# Side-chain swaps in a minibinder against a bacterial Hedgehog-domain protein

The target was a bacterial Hedgehog N-terminal signalling domain-containing protein.

Target sequence: MLRLKAGVKPKGMQPEILLAIIVARDVCQRLGKECVITSLTDGNHSKNSLHYKGKAVDLRTRDMERGEQAMYRDQMKDRLGDDYDVVLEEDHLHVEFDPK

Starting binder sequence: MKVKLYSSDGKIPASVARYLKRNGIEYEASKAEKDNPYIKKPPKKGSYALVIEKNGRSIAWEIEDEENADENIIALIEVFLQ

Modelled complex:
């Protein structure tokens, strides 16, 4: 089960981010944690943010212990590969599709 | 592709129903029951559970935004139509 938090707007999401979300669901299931999407194309980001292009997603981590957050980040990086940037931030995991 | 929608009263936004009918997408709308294979808890009032089944796989979403539920449900379905 994927939870879409109130205020999150999925309109404009690209297929590469849907894949990242499916991977996130599977990683959260292995960690015994709920997978909660906290931002897609919504929110207040920088003007050129990949969020507004449907190429980024923020995932909730505030309900996880520090070690669990690191496992979330590392398993996401491992499964998604080098075309994705996975960044653990203060209260969420930021995942974006930015192939080189 | 088949869509299943669950809500506290078994109803869905009229705009979602029209969208599904216009696009010929098979769908069901109901209350979530205790033994639901896709969701563990029935949606709260104002929330929806959306299940999209395609190619033998299913993805279940809980949508918490009552005000924008119709737009969000449609947008999620549209990603799978691409």
């Amino acid at each position: 089960m994927l939870r879409l938090k109130a205020g999150v707007k999925p309109k404009g999401m690209q297929p590469e981010i849907l894949l990242a979300i499916i991977v996130a669901r599977d990683v959260c299931q292995r960690l015994g944690k709920e997978c909660v999407i906290t931002s897609l194309t919504d929110g207040n980001h920088s003007k050129n943010s990949l969020h507004y292009k449907g190429k980024a997603v923020d995932l909730r981590t505030r309900d996880m212990e520090r070690g669990e957050q690191a496992m979330y980040r590392d398993q996401m990086k491992d499964r998604l590969g080098d075309d994705y940037d996975v960044v653990l931030e203060e209260d969420h995991l930021h995942v974006e599709f930015d192939p080189k | 592709m088949k869509v299943k929608l669950y809500s506290s009263d078994g109803k869905i936004p009229a705009s979602v129903a029209r969208y599904l009918k216009r696009n010929g997408i098979e769908y069901e709308a109901s209350k979530a029951e205790k033994d639901n294979p896709y969701i563990k808890k029935p949606p709260k009032k104002g929330s929806y559970a959306l299940v999209i089944e395609k190619n033998g796989r299913s993805i279940a979403w809980e949508i918490e935004d009552e005000e924008n539920a119709d737009e969000n449900i449609i947008a999620l379905i549209e990603v799978f139509l691409q």

All structures, and whether each change helped or hurt binding, were predicted by computation and never checked by measurement.

## A60P+W61F+E62L+A75G

In the binder's fourth strand, Ala60 and Glu62 paired with the target's backbone, Glu62 lying near target Glu34, while Trp61 touched target Leu2, Leu18, Ile21 and Ile37. Ala75, in the second helix, met target Pro10 and Lys11. The candidate outperformed the start in silico and became the parent for further swaps.

The pairing survived and Pro60 reached target Arg25, although Phe61 kept only target Leu2 and Gly75 made little contact. Relief of repulsion between the glutamates may have contributed, but no swap was isolated.

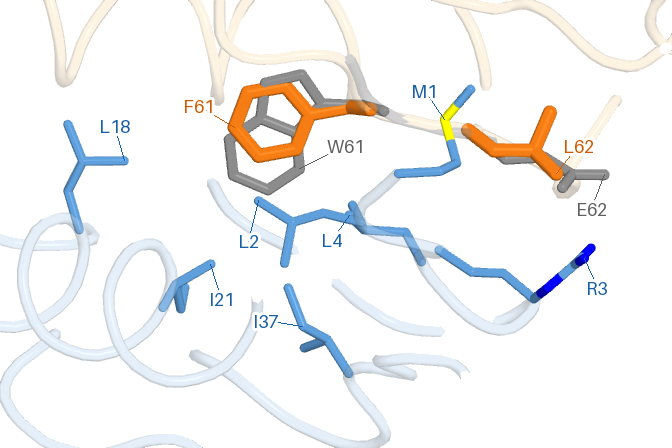
E62L and W61F beside target Leu2, Arg3 and Leu18, with old side chains gray, new ones orange and target residues blue. Dashes in these pictures mark polar contacts in a single prediction; only those that persist from model to model count as bonds in the text.

## F61L+L76F+V79L

The parent's Phe61 rested on target Leu2; on its helix, Leu76 met target Leu4 and Pro10, and Val79 met target Met13, Gln14 and Leu18. Predicted binding was much weaker, and the parent was kept. No reliable complex emerged, so crowding by the larger helix residues is only a possibility.

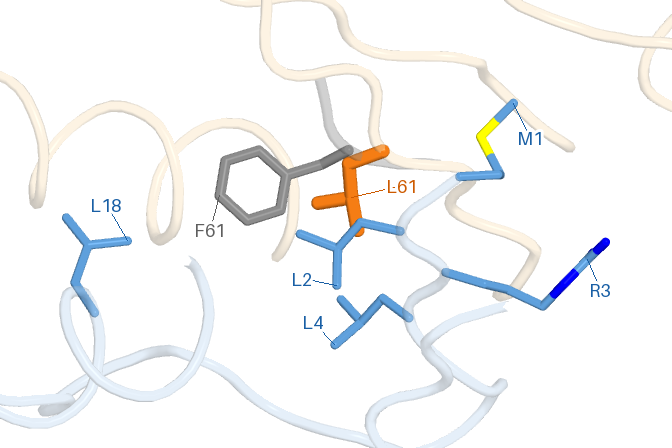
F61L near target Leu2, Leu4 and Leu18.

## F61Y+E64Y+D65N

Beyond Phe61 and its contact with target Leu2, the binder's loop offered Glu64, salt-bridged to target Arg3, and Asp65, hydrogen-bonded to the backbone of target Gly7. These swaps were computed to be highly unfavorable. The binder could not be placed with confidence, perhaps because the loop had lost two negative charges beside a basic target segment.

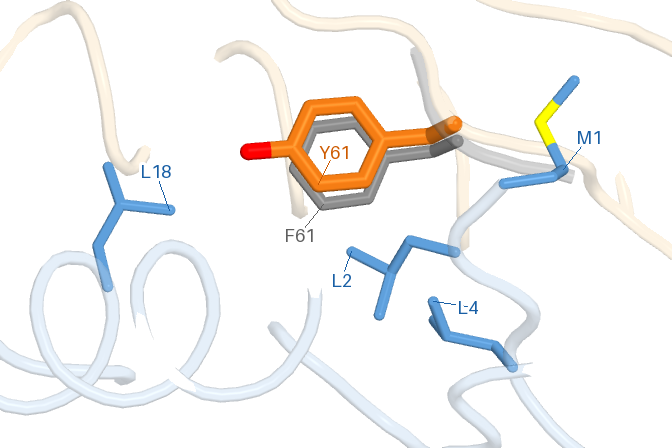
F61Y with target Met1, Leu2, Leu4 and Leu18.

## L62V+G75D

Binder Leu62 lay against target Met1 and Arg3, while Gly75 grazed target Pro10 and Lys11. The candidate underperformed in silico. Val62 kept the strand contacts and Asp75 engaged both helix partners, but binder Leu76 left target Leu4. A shorter side chain at 62, or the cost of partly burying aspartate, could have been responsible.

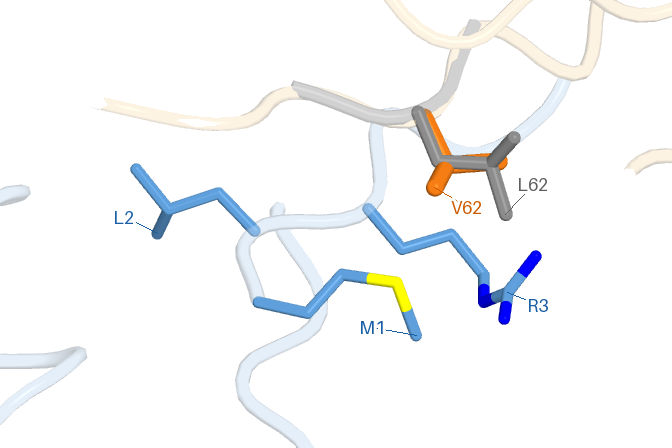
L62V beside target Met1, Leu2 and Arg3.

## I39V+E64D+D65P+E71R

In the parent's loops, Ile39 touched target Met1 and Asp65 bonded to target Gly7; Glu64 and the helix residue Glu71 formed salt bridges with target Arg3 and Lys9, respectively. Predicted binding fell sharply.

Asp64 retained its bridge and added contacts, but Val39 and Pro65 only brushed the target, Arg71 had no steady partner, and Pro60 lost its backbone bond to target Leu2. Weakened strand pairing and a positive charge near target Lys9 plausibly outweighed the gains.

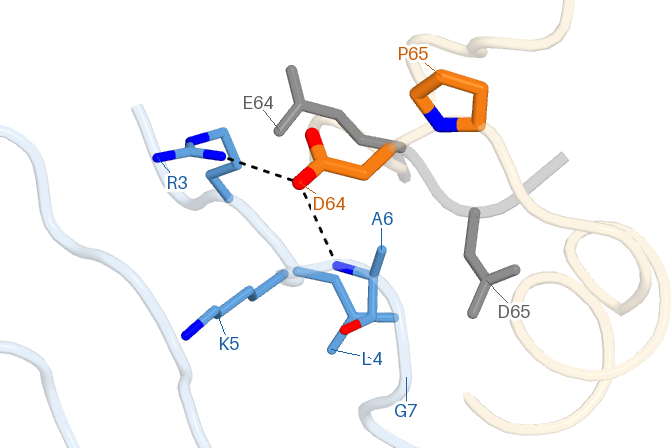
E64D and D65P along target Arg3 to Gly7.

## S58E+N72M+L76D+F80A

Binder Ser58 skimmed target Arg25. On the helix, Asn72 bonded to the backbone of target Val8, Leu76 covered target Leu4 and Pro10, and Phe80 met target Leu18. This candidate fared far worse than the parent in silico and yielded no dependable bound structure. Adding a charge and removing a ring probably spoiled the helix's nonpolar face.

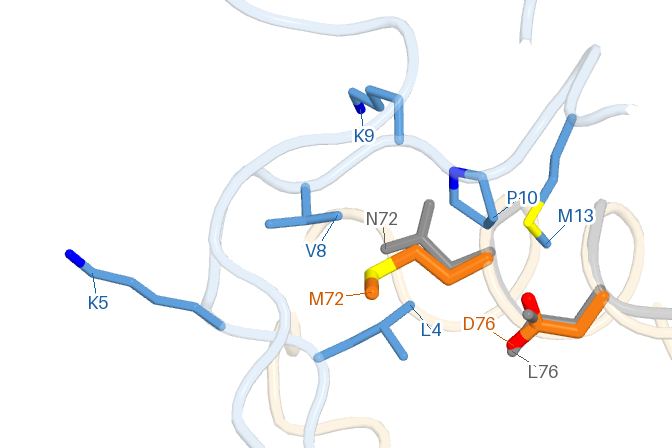
L76D and N72M superimposed on the parent's pose, near target Leu4, Val8 and Pro10.

## E64L+D65Y+G75R

The binder's Glu64 and Asp65 held target Arg3, Ala6 and Gly7, and Gly75 sat at the edge of target Pro10 and Lys11. The computed effect was strongly unfavorable, with the binding geometry left uncertain. Leucine cannot form a salt bridge, and the new arginine may have repelled target Lys11.

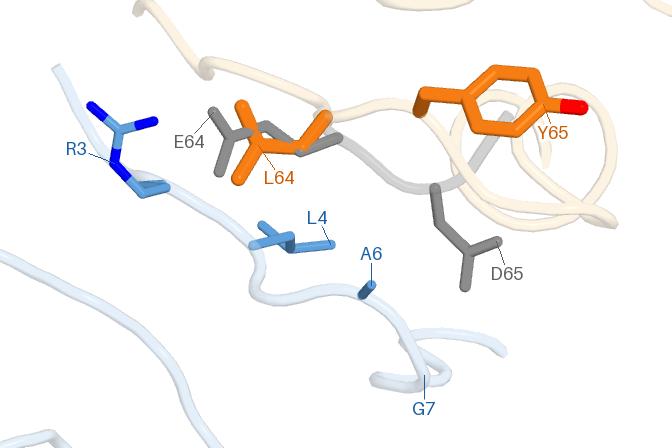
E64L and D65Y laid onto the parent's pose, with target Arg3, Ala6 and Gly7.

## Y38M+L76P+Q82G

Binder Tyr38 scarcely reached target Met1, Leu76 lay on target Leu4 and Pro10, and the terminal Gln82 touched target Pro15 and bonded to the backbone of target Met13. Much weaker binding was predicted, without a credible docked arrangement. Proline lacks a backbone amide hydrogen and probably disturbed the helix.

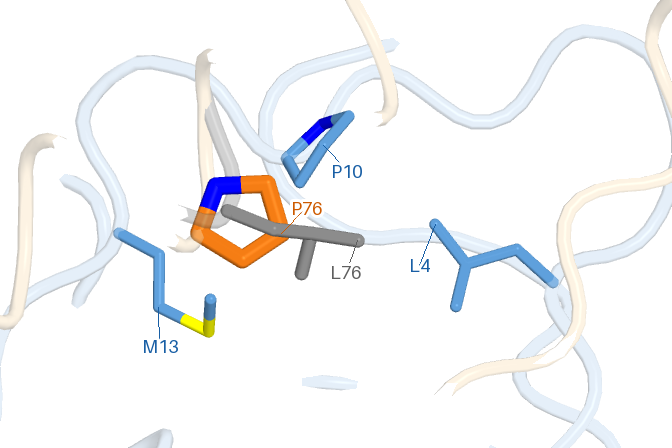
L76P facing target Leu4, Pro10 and Met13.

## F61W+G75Y+Q82L

The parent's Phe61 contacted target Leu2, Gly75 lightly met target Pro10 and Lys11, and Gln82 bonded to target Met13. The candidate underperformed by a wide margin in silico.

Trp61 recovered target Leu18, Ile21 and Ile37, and Tyr75 settled against target Pro10 and Lys11, whereas Leu82 lost the hydrogen bond. The contacts do not readily explain so large a decline; touching more of the target was evidently insufficient.

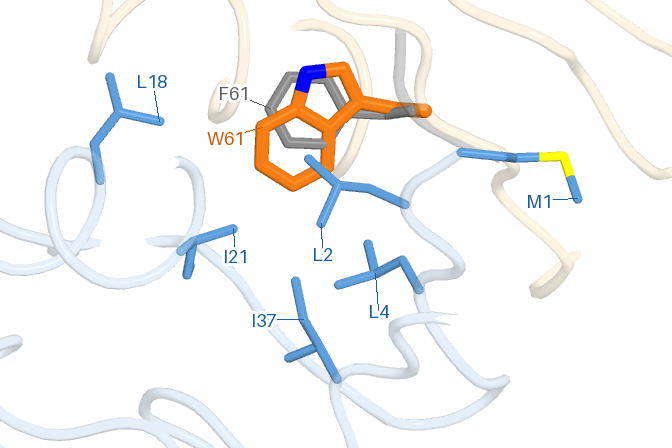
F61W among target Leu2, Leu18, Ile21 and Ile37.

## E71Q+F80Y

On the binder's helix, Glu71 paired with target Lys9 and Phe80 leaned on target Leu18. Predicted binding was weaker. Tyr80 preserved its contact, but Gln71 found no lasting partner, suggesting that the salt bridge was useful, although a cost from the added hydroxyl could not be excluded.

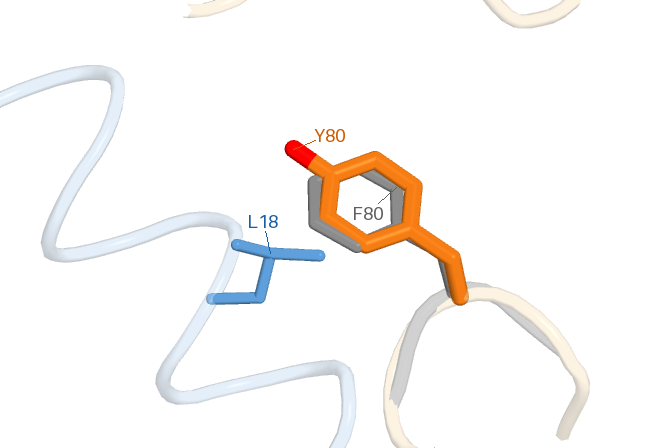
F80Y beside target Leu18.

## L62H+L76A

Binder Leu62 covered target Met1 and Arg3, and Leu76 covered target Leu4 and Pro10. Replacing both was computed to be very unfavorable. No trustworthy complex was obtained, possibly because nonpolar packing was reduced on strand and helix at once.

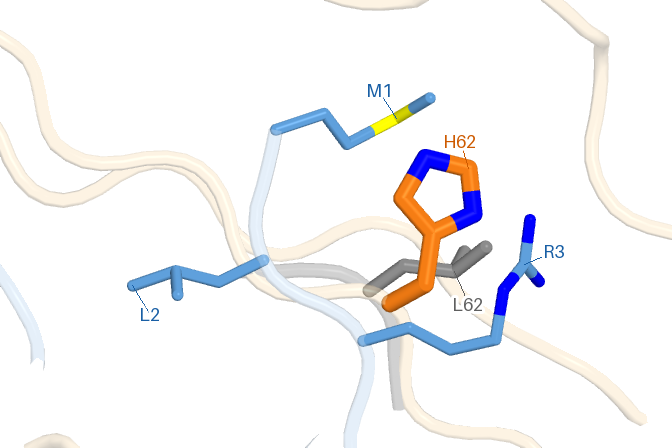
L62H with target Met1, Leu2 and Arg3.

## I59A+L62I+D65P+E71G

In the parent's strand, Ile59 touched target Ile22 and Leu62 touched target Met1 and Arg3; Asp65 and Glu71 made polar links to target Gly7 and Lys9. Binding was predicted to be far weaker.

Ile62 maintained its contacts, but Ala59 hardly reached the target, Pro60 left target Met1, and both polar links disappeared. These losses probably accumulated, and glycine may also have loosened the helix.

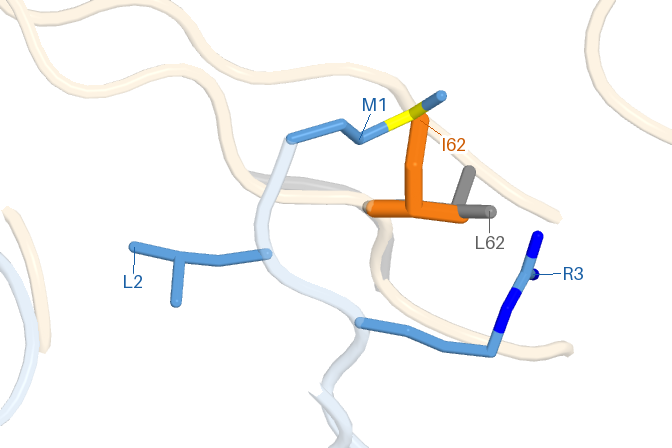
L62I next to target Met1, Leu2 and Arg3.

## F61A+L62F+N72L

Binder Phe61 and Leu62 lay along target Met1 to Arg3, while Asn72 touched target Pro10 and bonded to target Val8. The candidate greatly underperformed in silico, and its position on the target was unresolved. Losing the ring at 61 and the hydrogen-bonding amide at 72 could account for this, whatever Phe62 contributed.

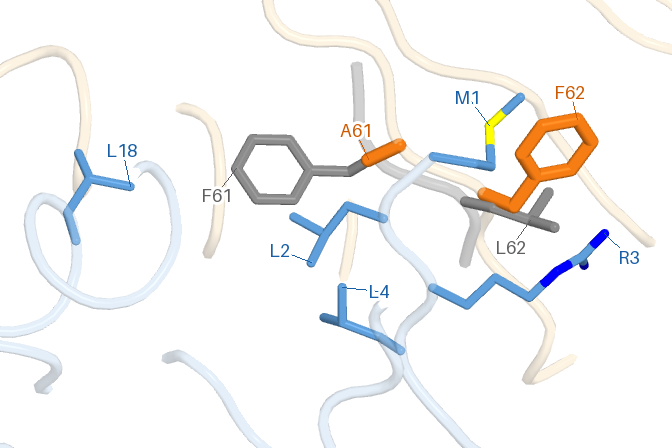
L62F and F61A near target Met1 to Leu4 and Leu18.

## S58T+P60A+V79Q

The parent's Ser58 grazed target Arg25, Pro60 contacted target Met1 and Arg25, and Val79 sat against target Met13, Gln14 and Leu18. The combination was computed to be unfavorable.

Thr58 and Gln79 gained hydrogen bonds to target Arg25 and Met13, respectively, but Ala60 lost target Arg25 and Gln79 lost target Gln14 and Leu18. The new bonds apparently did not repay the lost packing.

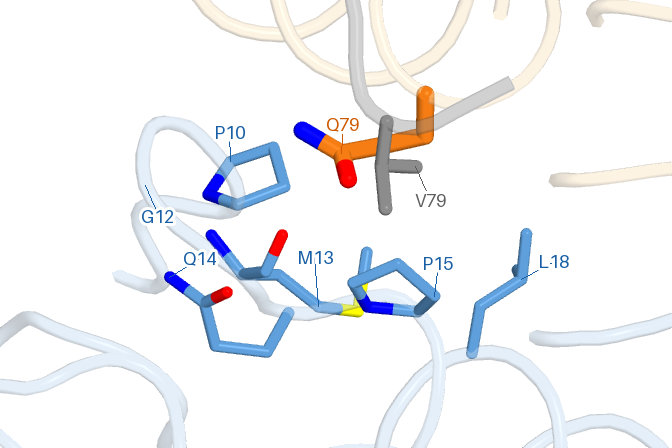
V79Q among target Met13, Gln14, Pro15 and Leu18.

## P37E+I59V+L62Y

Pro37, in a binder loop, had no regular target contact; Ile59 met target Ile22, and Leu62 met target Met1 and Arg3. Predicted binding was stronger, and this candidate became the parent.

All three positions kept the same contact pattern, leaving the gain unexplained. Tyrosine's broad ring may suit the flexible methionine and arginine side chains, but its effect was not separated from the other swaps.

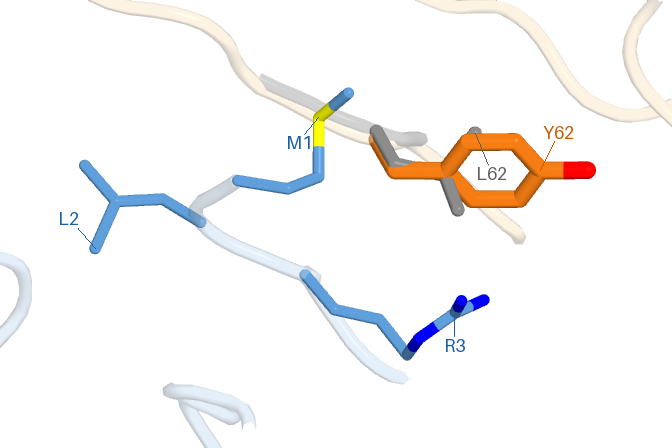
L62Y alongside target Met1, Leu2 and Arg3.

## N23K+Y62E+N72V+V79A

Binder Asn23, in the first helix, lay outside the interface. Tyr62 touched target Met1 and Arg3, Asn72 bonded to target Val8, and Val79 contacted target Met13 to Pro15 and Leu18. The candidate underperformed its new parent in silico.

Glu62 again approached target Glu34, Val72 lost the hydrogen bond, and Ala79 made only glancing contact. Each was a plausible cost, despite a restored bond between binder Gln82 and target Met13.

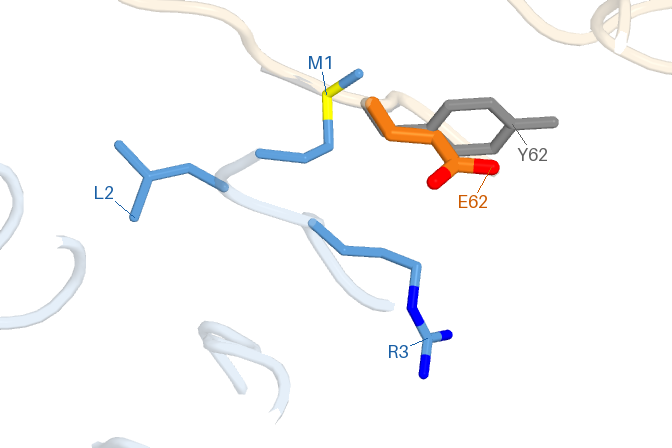
Y62E beside target Met1, Leu2 and Arg3.

## S58T+E66K

The parent's Ser58 just reached target Arg25, and the loop residue Glu66 had no persistent target partner. This pair was computed to be favorable and was carried forward.

Neither new side chain engaged the target more closely. Elsewhere, binder Arg57 gained target Ile22 and Glu64 gained target Leu4 and Lys5, while Leu76 lost target Leu4. The benefit may therefore have been indirect, through an adjustment of strand and loop.

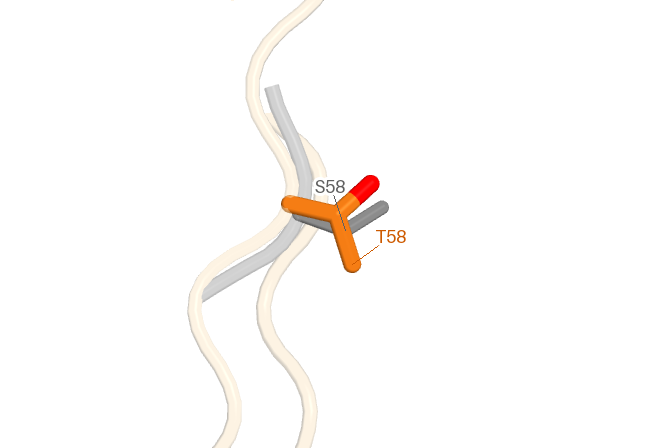
S58T, with no target residue near enough to be drawn.

## N72Y+E78R+F80I

On the binder's helix, Asn72 touched target Leu4 and Pro10 and bonded to target Val8, Glu78 brushed target Lys11, and Phe80 met target Leu18. Predicted binding weakened greatly, so the parent stayed. No convincing bound model resulted; tyrosine may have been too bulky for the asparagine's site, and arginine unwelcome near target Lys11.

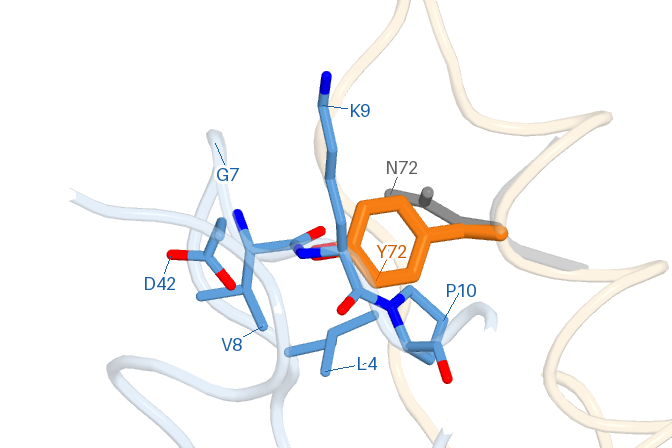
N72Y overlaid on the parent's pose, near target Leu4, Val8 and Pro10.

## Y19F+N55D+Y62E+N72R

Binder Tyr19 and Asn55 made no sustained target contact, whereas Tyr62 lay on target Met1 and Arg3, and Asn72 engaged target Leu4, Val8 and Pro10. The candidate fell far short of the parent in silico.

Arg72 kept those contacts and added target Gly7, while Glu62 sat close to target Glu34. Charge repulsion was again a likely contributor, though the contacts alone do not explain the size of the loss.

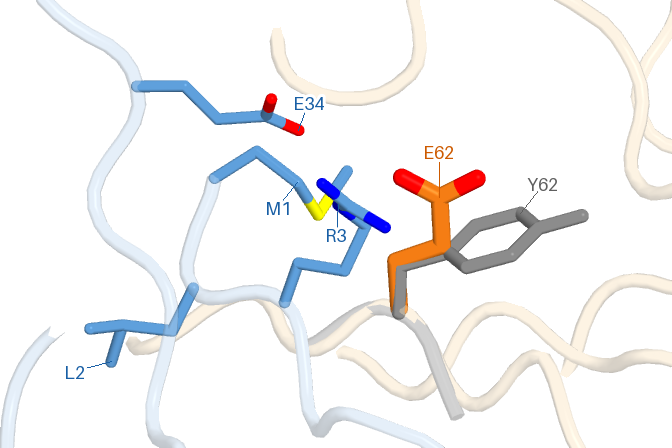
Y62E with target Met1, Leu2, Arg3 and Glu34.

## The resulting design and the target's preferences

The best design came from A60P+W61F+E62L+A75G, followed by P37E+I59V+L62Y and S58T+E66K. Its interface was modelled with confidence, and its predicted binding was far stronger than that of the start.

Final binder sequence: MKVKLYSSDGKIPASVARYLKRNGIEYEASKAEKDNEYIKKPPKKGSYALVIEKNGRTVPFYIEDKENADENIIGLIEVFLQ

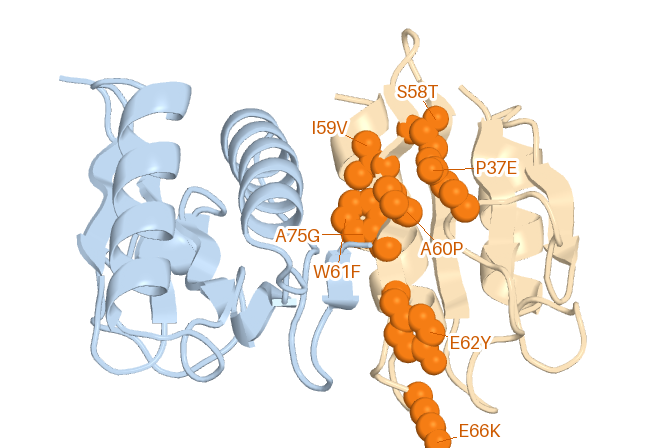
The final complex, with the target pale blue, the binder pale orange and side chains that differ from the start as orange spheres.

The predictions favored a binder strand whose positions 60 to 64 pair with the backbone of target Leu2 and Leu4. The preferred side chains were valine at 59 against target Ile22, proline at 60 against target Met1 and Arg25, phenylalanine at 61 on target Leu2, and leucine or tyrosine at 62 over target Met1 and Arg3. Acidic residues were favored where they had partners: Glu64 with target Arg3, Asp65 with the backbone of target Gly7, and Glu71, which bridged to target Lys9 in an earlier parent.

On the helix, the predictions favored Asn72 for its bond to target Val8, a very small residue at 75, and nonpolar Leu76, Val79 and Phe80 across target Pro10, Met13 and Leu18. They disfavored candidates that put glutamate at 62 near target Glu34, removed the acids at 64, 65 or 71, enlarged position 75, or replaced the helix's nonpolar contact residues. Because every candidate combined swaps, these preferences are inferences from recurring patterns rather than isolated effects.